Editing a minibinder against an archaeal DUF3892 protein

The binder covered a patch of strands and loops on a DUF3892 domain-containing protein from Archaea. This surface offered a phenylalanine and a histidine on a strand, a loop bearing a leucine and a lysine, and a glutamine and a proline near the end of the chain. Backbone groups among them were available for hydrogen bonds.

Target sequence: MAKWADYLISEVKYGKNHLIEEVKFHTDVDGVISEPKMVDRSQIAHNVKNGKTYRIIFHSLKGWKLGNLINVLRVSGDYFIRIDKNKVDRDFLGQIPEF

Starting sequence of the 94-residue minibinder: QSISEFYPQFLTAGKALTDFFAERGDKKKEEAYSNLYNLVKNKDDAGIRRFFKDNKKTIKETYDQVKSTYEGKKDDDMIFLAEALREGAEVFGQ

Computed backbone of the complex, before any changes:
Amino acid sequence: MAKWADYLISEVKYGKNHLIEEVKFHTDVDGVISEPKMVDRSQIAHNVKNGKTYRIIFHSLKGWKLGNLINVLRVSGDYFIRIDKNKVDRDFLGQIPEF
Amino acid sequence: QSISEFYPQFLTAGKALTDFFAERGDKKKEEAYSNLYNLVKNKDDAGIRRFFKDNKKTIKETYDQVKSTYEGKKDDDMIFLAEALREGAEVFGQ
Repeated sequence: MAKWADYLISEVKYGKNHLIEEVKFHTDVDGVISEPKMVDRSQIAHNVKNGKTYRIIFHSLKGWKLGNLINVLRVSGDYFIRIDKNKVDRDFLGQIPEF
Repeated sequence: QSISEFYPQFLTAGKALTDFFAERGDKKKEEAYSNLYNLVKNKDDAGIRRFFKDNKKTIKETYDQVKSTYEGKKDDDMIFLAEALREGAEVFGQ
């Protein structure tokens, strides 16, 4: 089975101004979704700039479900992390759980 | 198969579906999902199981409506939330 993305995000913590503070992310280890680790906003942006892909995932009772690709959007000298391409001054990872 | 493993999904679904039905003026479903949200927030496992047992029809109707509303569109993650509740009813609604 093809790898879904380099990194998979299951949960998000938003901080000031609705910007990501931290996420819980996973990797695909030989077809198995890893245990989560924490990473902050700047590391996500750095990894995307370096060609890594992120997608959201949903933990269901029947396994993991693949969600949307994550984009880093430049807005007036800042950046915002979103699952859509709307150029607004907020991060948004859709309907994944917040912690 | 512990309910507590899925508290985040059920809490998120409860909140999102409350808003979904509030927007559409369905006060009965709005109240049902608000109740689920509070049960999960309070970690009331017995109440959550009772919700899943007592609301199987409502949950099925909700899934069908959410899928019909969002299928084939961007931002279709609401379908995953409604599906999580359908799965919860199947597993915990005995």

Nothing was measured in a lab; every structure and outcome here was computed. The binder's helix 1 lay against target H59, S60, L61 and P97, while its helix 4 reached target F58, S60, L61, K62, K65 and Q95. Each round edited the best design so far, called the template, and was judged against it.

Round 1 introduced F80W and E87F together, and predicted binding was far looser. In the template, binder F80 rested against target F58 and K65, while binder E87 hydrogen-bonded to target S60 and the backbone of L61. The variant could not be placed reliably on the target, and this round alone could not separate the two edits.

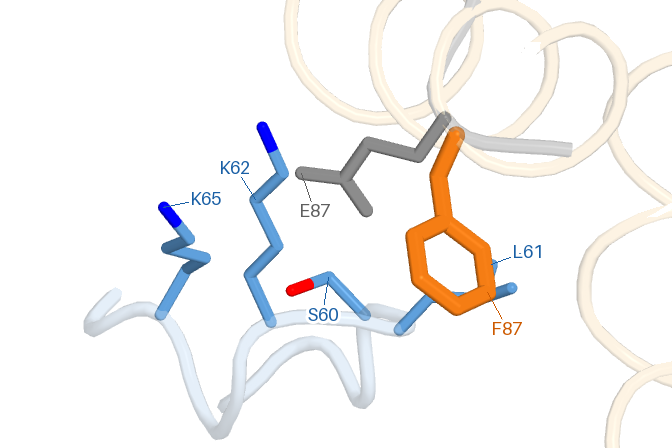
E87F is shown with the variant laid onto the template's pose, the old side chain in gray, the new in orange, and target S60, L61, K62 and K65 in blue. The close-ups each come from a single predicted structure, whose polar contacts are dashed; some don't hold up in repeat predictions, and the text doesn't count them.

In round 2, the variant with E87F alone was expected to bind far less avidly than the template. Again no dependable pose emerged. A phenylalanine ring cannot make the glutamate's hydrogen bonds to target S60 and L61, which probably contributed. E87F was thus enough for a large loss, and the effect of F80W remained unknown.

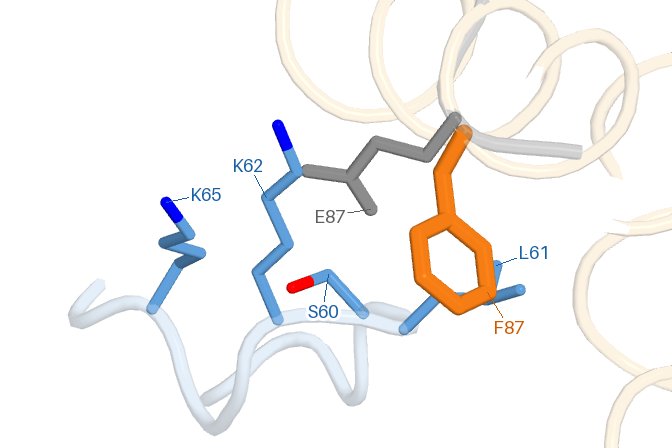
E87F is overlaid on the template's pose beside target S60, L61, K62 and K65.

Round 3 tried D77K, which fell far below the template in predicted binding. Binder D77, on helix 4, had touched target F58 and Q95 and hydrogen-bonded to the Q95 backbone. The variant's placement was uncertain, but lysine is much longer than aspartate and may not have fitted so close to the target's main chain.

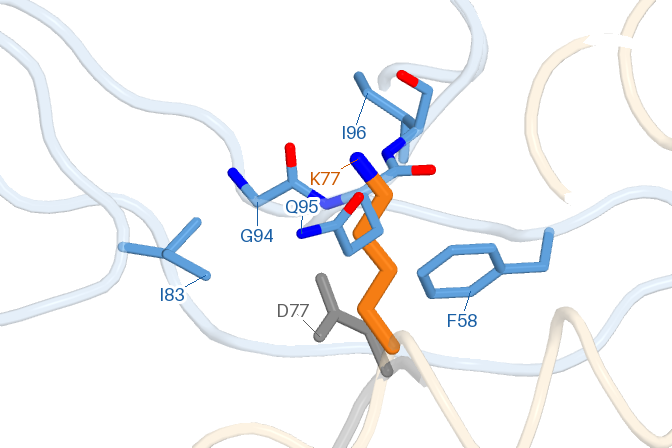
D77K is overlaid on the template's pose among target F58, I83, G94, Q95 and I96.

In round 4, F80P seemed neutral for predicted binding. Proline kept the contact with target F58 and gave up the one with K65. Although proline often disturbs helices, it was tolerated here, which suggested that the large phenyl ring contributed little overall. The starting design remained the template.

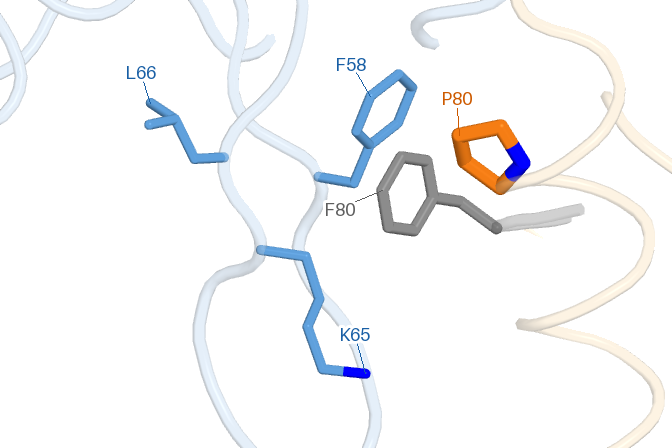
F80P is shown with target F58, K65 and L66.

Under Q9H, in round 5, modelled binding was far worse. Binder Q9, on helix 1, had lain against target H59 and hydrogen-bonded to its backbone. A rigid imidazole may have been unable to reach as the flexible amide did, though the variant gave no trustworthy pose in which to check this.

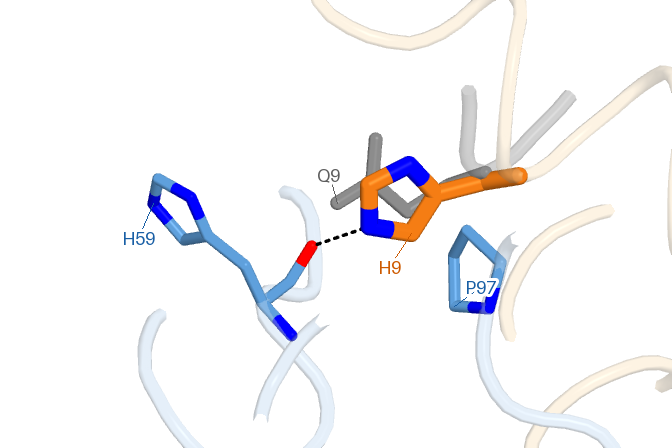
Q9H is shown with target H59 and P97.

When round 6 introduced E87Q, predicted binding was looser. Glutamine keeps the shape of glutamate and can still form hydrogen bonds, yet the contacts with target S60, L61 and K62 could no longer be modelled reliably. Both replacements at binder position 87 removed a negative charge, so attraction to nearby target K62 and K65 may have mattered.

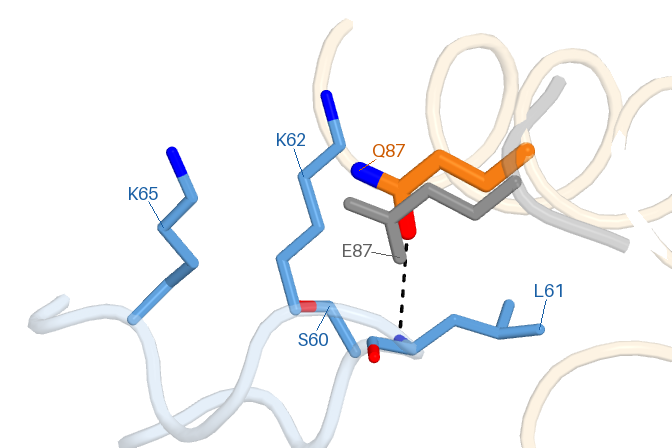
E87Q is shown with target S60, L61, K62 and K65.

The D77S variant of round 7 was expected to bind far more avidly than the template. Serine kept the hydrogen bond to the backbone of target Q95 and nestled against G94 and Q95. Elsewhere, binder T12 reached target I96 and binder D75 reached target I83, while binder Q9 stopped packing against target H59. Together with the lysine result, this suggested that position 77 suited a small, uncharged side chain that let the backbones approach. D77S was carried forward.

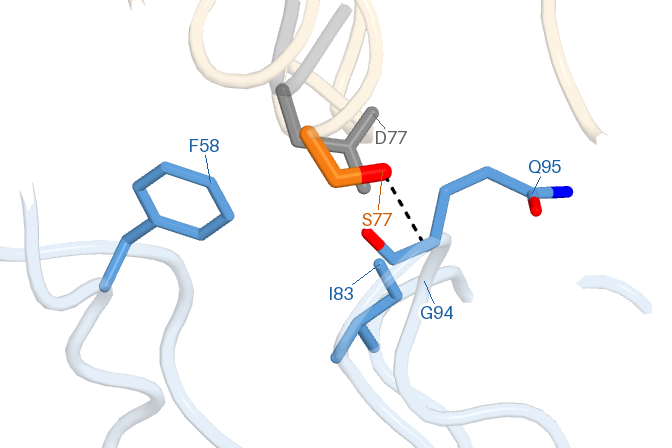
D77S is shown with target F58, I83, G94 and Q95.

Round 8 tried F80H, which outperformed the new template in predicted binding. Binder F80 had by then touched target F58, K65, L66 and G67, whereas histidine touched only F58. Binder D76 gained a hydrogen bond to target N68, although binder Q9 lost its bond to target H59 and binder F10 left target L61. A smaller, more polar ring may have suited this strand surface, but the contacts did not fully explain the gain. F80H joined the template.

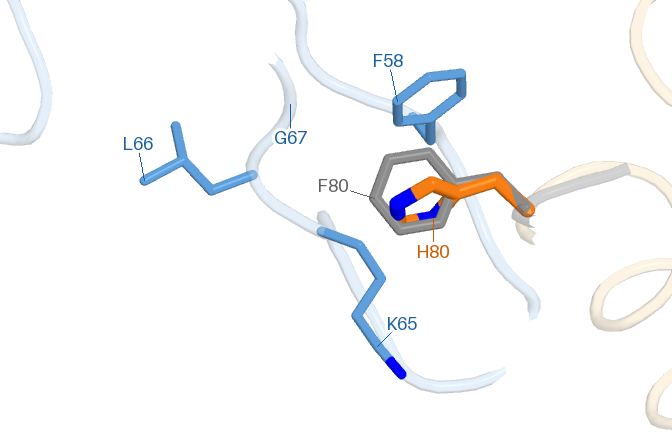
F80H is shown with target F58, K65, L66 and G67.

In round 9, K74V with D75F seemed to hurt predicted binding. Both positions lay in the binder loop before helix 4. V74 kept the backbone hydrogen bond to target N68 and the contact with D84, and added I83, while position 75 shifted from target I83 to target F92. On helix 1, binder T12 and A16 lost touch with target I96 and Q95, respectively. A more hydrophobic loop may have reseated the binder, though neither edit could be blamed alone.

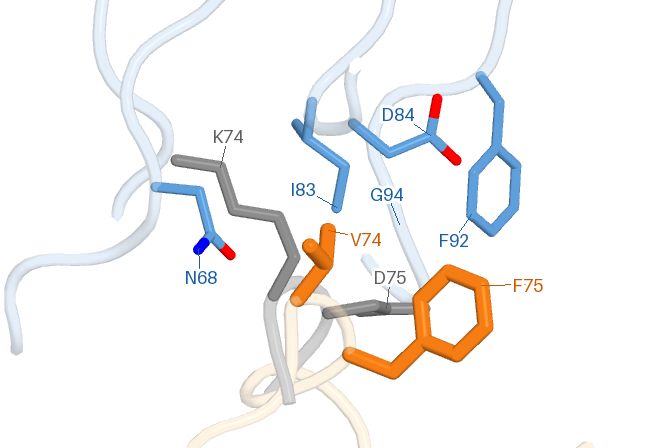
K74V and D75F are shown with target N68, I83, D84, F92 and G94.

Under E90D, in round 10, computed binding was about the same. Binder E90, on helix 4, had formed a salt bridge with target K62, and the shorter aspartate made no lasting contact. The bridge was apparently worth little, as is common where water competes for charged groups. The template kept E90.

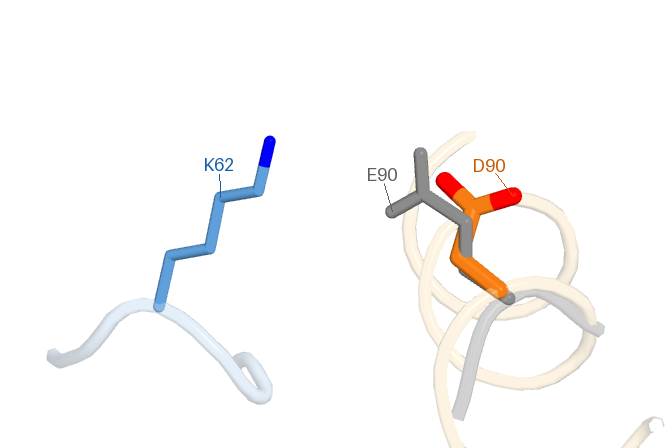
E90D is shown with target K62.

Introducing D75M and M78T in round 11 made predicted binding far looser. In the binder loop, position 75 moved from target I83 to N68. On helix 4, threonine only grazed target Q95, where methionine had packed. Binder K74 and D76 lost their hydrogen bonds to target N68, and binder S77 left target G94. The pair seemed to unsettle the start of helix 4, with the share of each edit unknown.

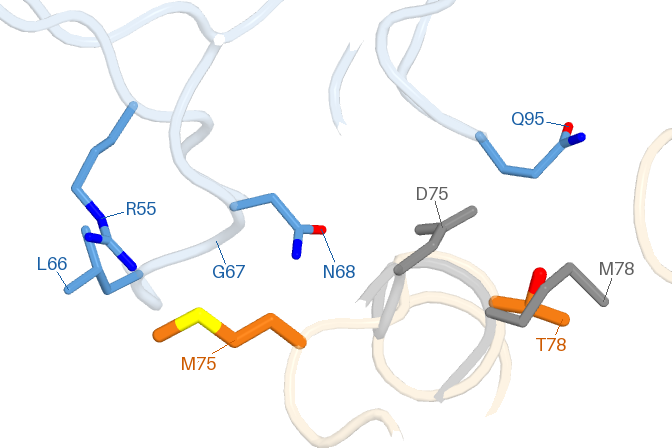
D75M and M78T are shown with the old binder laid onto the new pose, beside target R55, L66, G67, N68 and Q95.

The E5Y variant of round 12 was predicted to bind less avidly than the template. Tyrosine lay against target H59, as glutamate had, but its helix 1 neighbour F6 lost contact with target H59 and S60. The bulky ring may have displaced that neighbour, and restored contacts at binder Q9 and F10 did not appear to compensate.

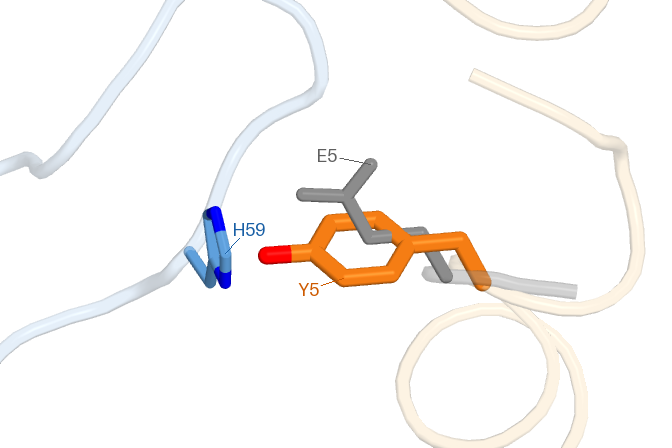
E5Y is shown with target H59.

Round 13 tried the binder edit F92I, which roughly matched the template in predicted binding. Both side chains reached target L61 from helix 4, suggesting that a hydrophobic group sufficed without being aromatic. Nearby, binder E87 moved its hydrogen bond from the backbone of target L61 to that of K62. The edit was not kept.

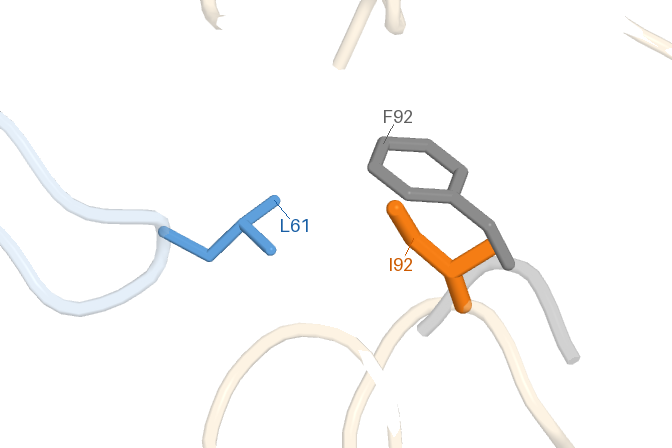
Binder edit F92I is shown with target L61.

In round 14, Q9L with D76M appeared to weaken modelled binding. Binder Q9 had rested against target H59 and P97, whereas leucine only brushed that region. At the start of helix 4, methionine lay against target G67 and N68, and a bond from its backbone to N68 replaced the one from the aspartate side chain. Both edits removed a polar group, and either could have caused the loss.

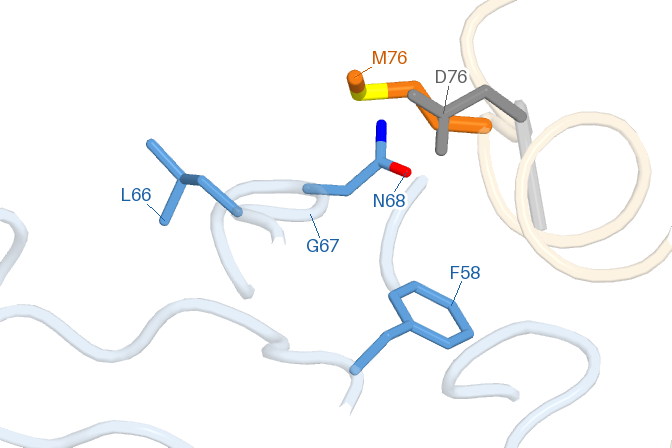
D76M is shown with target F58, L66, G67 and N68.

Under D75V, in round 15, predicted binding was worse. Binder D75 had touched target I83, but valine found no stable partner, and binder D76 lost its hydrogen bond to target N68. This single edit echoed the paired rounds that made position 75 hydrophobic. Aspartate may have supported a loop shape that held its neighbours against the target.

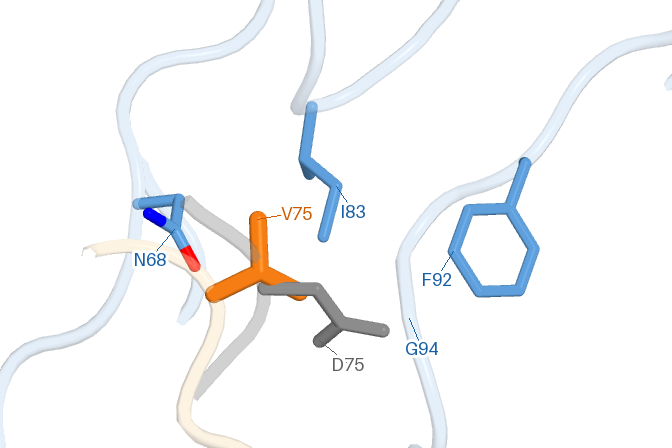
D75V is shown with target N68, I83, F92 and G94.

When round 16 introduced K74D and L81N, predicted binding was tighter. On helix 4, binder L81 had simply leaned on target Q95, whereas asparagine hydrogen-bonded to its backbone. In the loop, position 74 stayed against target D84 but lost its backbone bond to N68, and binder D76 now held target N68 through its backbone instead of its side chain. The new bond to Q95 was a plausible source of the gain, but neither edit was tested alone. Both were carried forward.

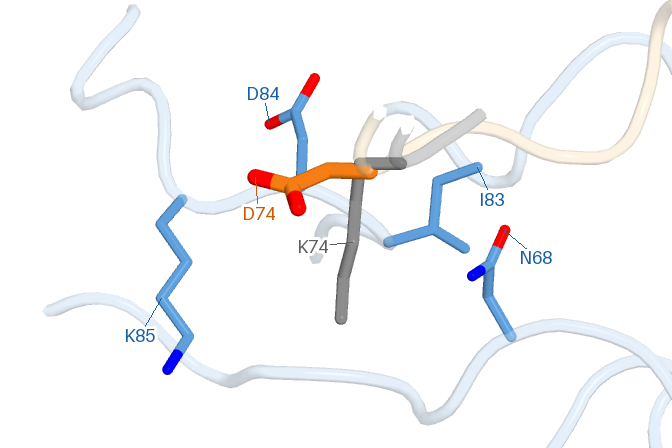
K74D is shown with target N68, I83, D84 and K85.

The round 17 variant, F6G with H80Y, was expected to bind far less avidly than the template. Binder F6 had covered target H59, S60 and L61, and glycine held none of them. Binder E5 and Q9 also left target H59. Tyrosine kept the histidine's contact with target F58 and its hydrogen bond to the L66 backbone, and added K65. The lost contacts pointed toward helix 1, where glycine could also have loosened the helix, although the edits were not separated.

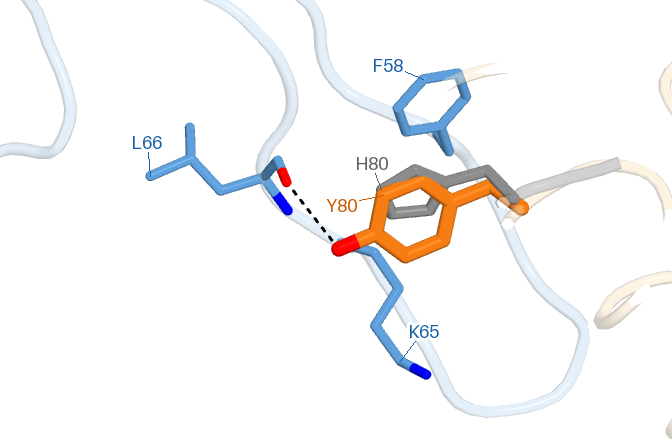
H80Y is shown with target F58, K65 and L66.

Round 18 tried D74E, which stood about level with the template in predicted binding. The longer residue stayed against target D84, touched K85 and hydrogen-bonded to its backbone, and regained a bond from its own backbone to target N68. The added contacts brought no clear benefit, perhaps because pinning a flexible side chain has a cost. The template kept D74.

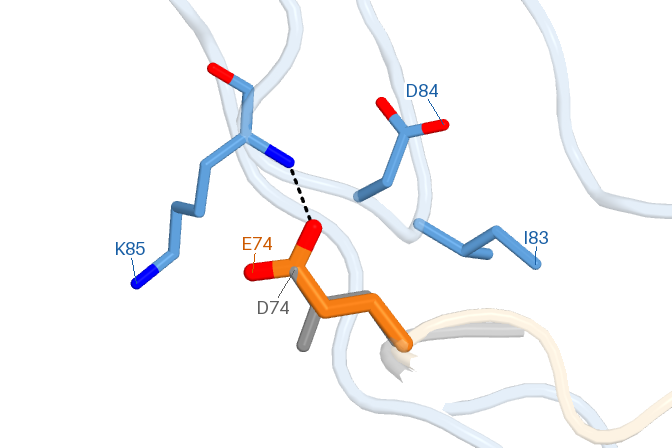
D74E is shown with target I83, D84 and K85.

The best design overall came from round 16. It carried K74D, D77S, F80H and L81N, had a confidently modelled interface, and was predicted to bind far better than the start.

Final sequence: QSISEFYPQFLTAGKALTDFFAERGDKKKEEAYSNLYNLVKNKDDAGIRRFFKDNKKTIKETYDQVKSTYEGKDDDSMIHNAEALREGAEVFGQ

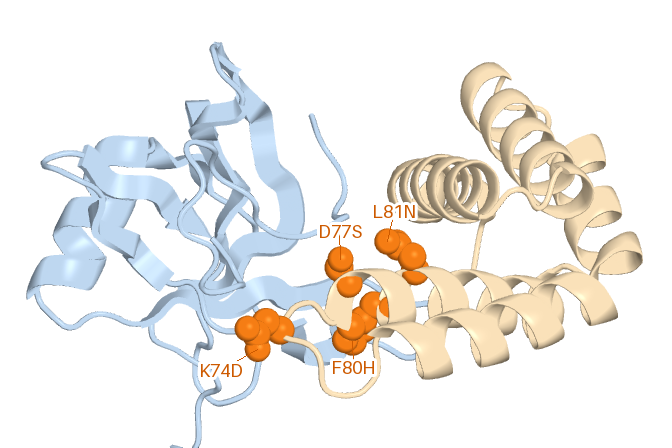
The whole final complex is shown with the target in pale blue, the binder in pale orange, and the side chains that differ from the start as orange spheres.

Against this target, the predictions favored modestly sized polar side chains where helix 4 met the target's backbone. Serine at binder position 77 gave the largest gain and bonded to the backbone of target Q95, as did asparagine at 81, which arrived together with aspartate at 74. Histidine at binder position 80 lay against target F58 and bonded to the backbone of L66. Just before these, the favored design kept aspartates at 75 and 76, beside target I83 and N68.

Around target H59 to K62, the predictions favored keeping binder F6 as an aromatic cover, E5 and Q9 as flexible polar partners, and E87 as an acid near the target's lysines. Hydrophobic residues at binder positions 91 and 92 met target L61, with isoleucine serving about as well as phenylalanine at 92, and either acid was acceptable at binder positions 74 and 90. The changes to avoid were lysine at 77, a hydrophobic residue at 75, loss of the charge at 87, a ring at 5 or 9, and probably removal of the ring at 6.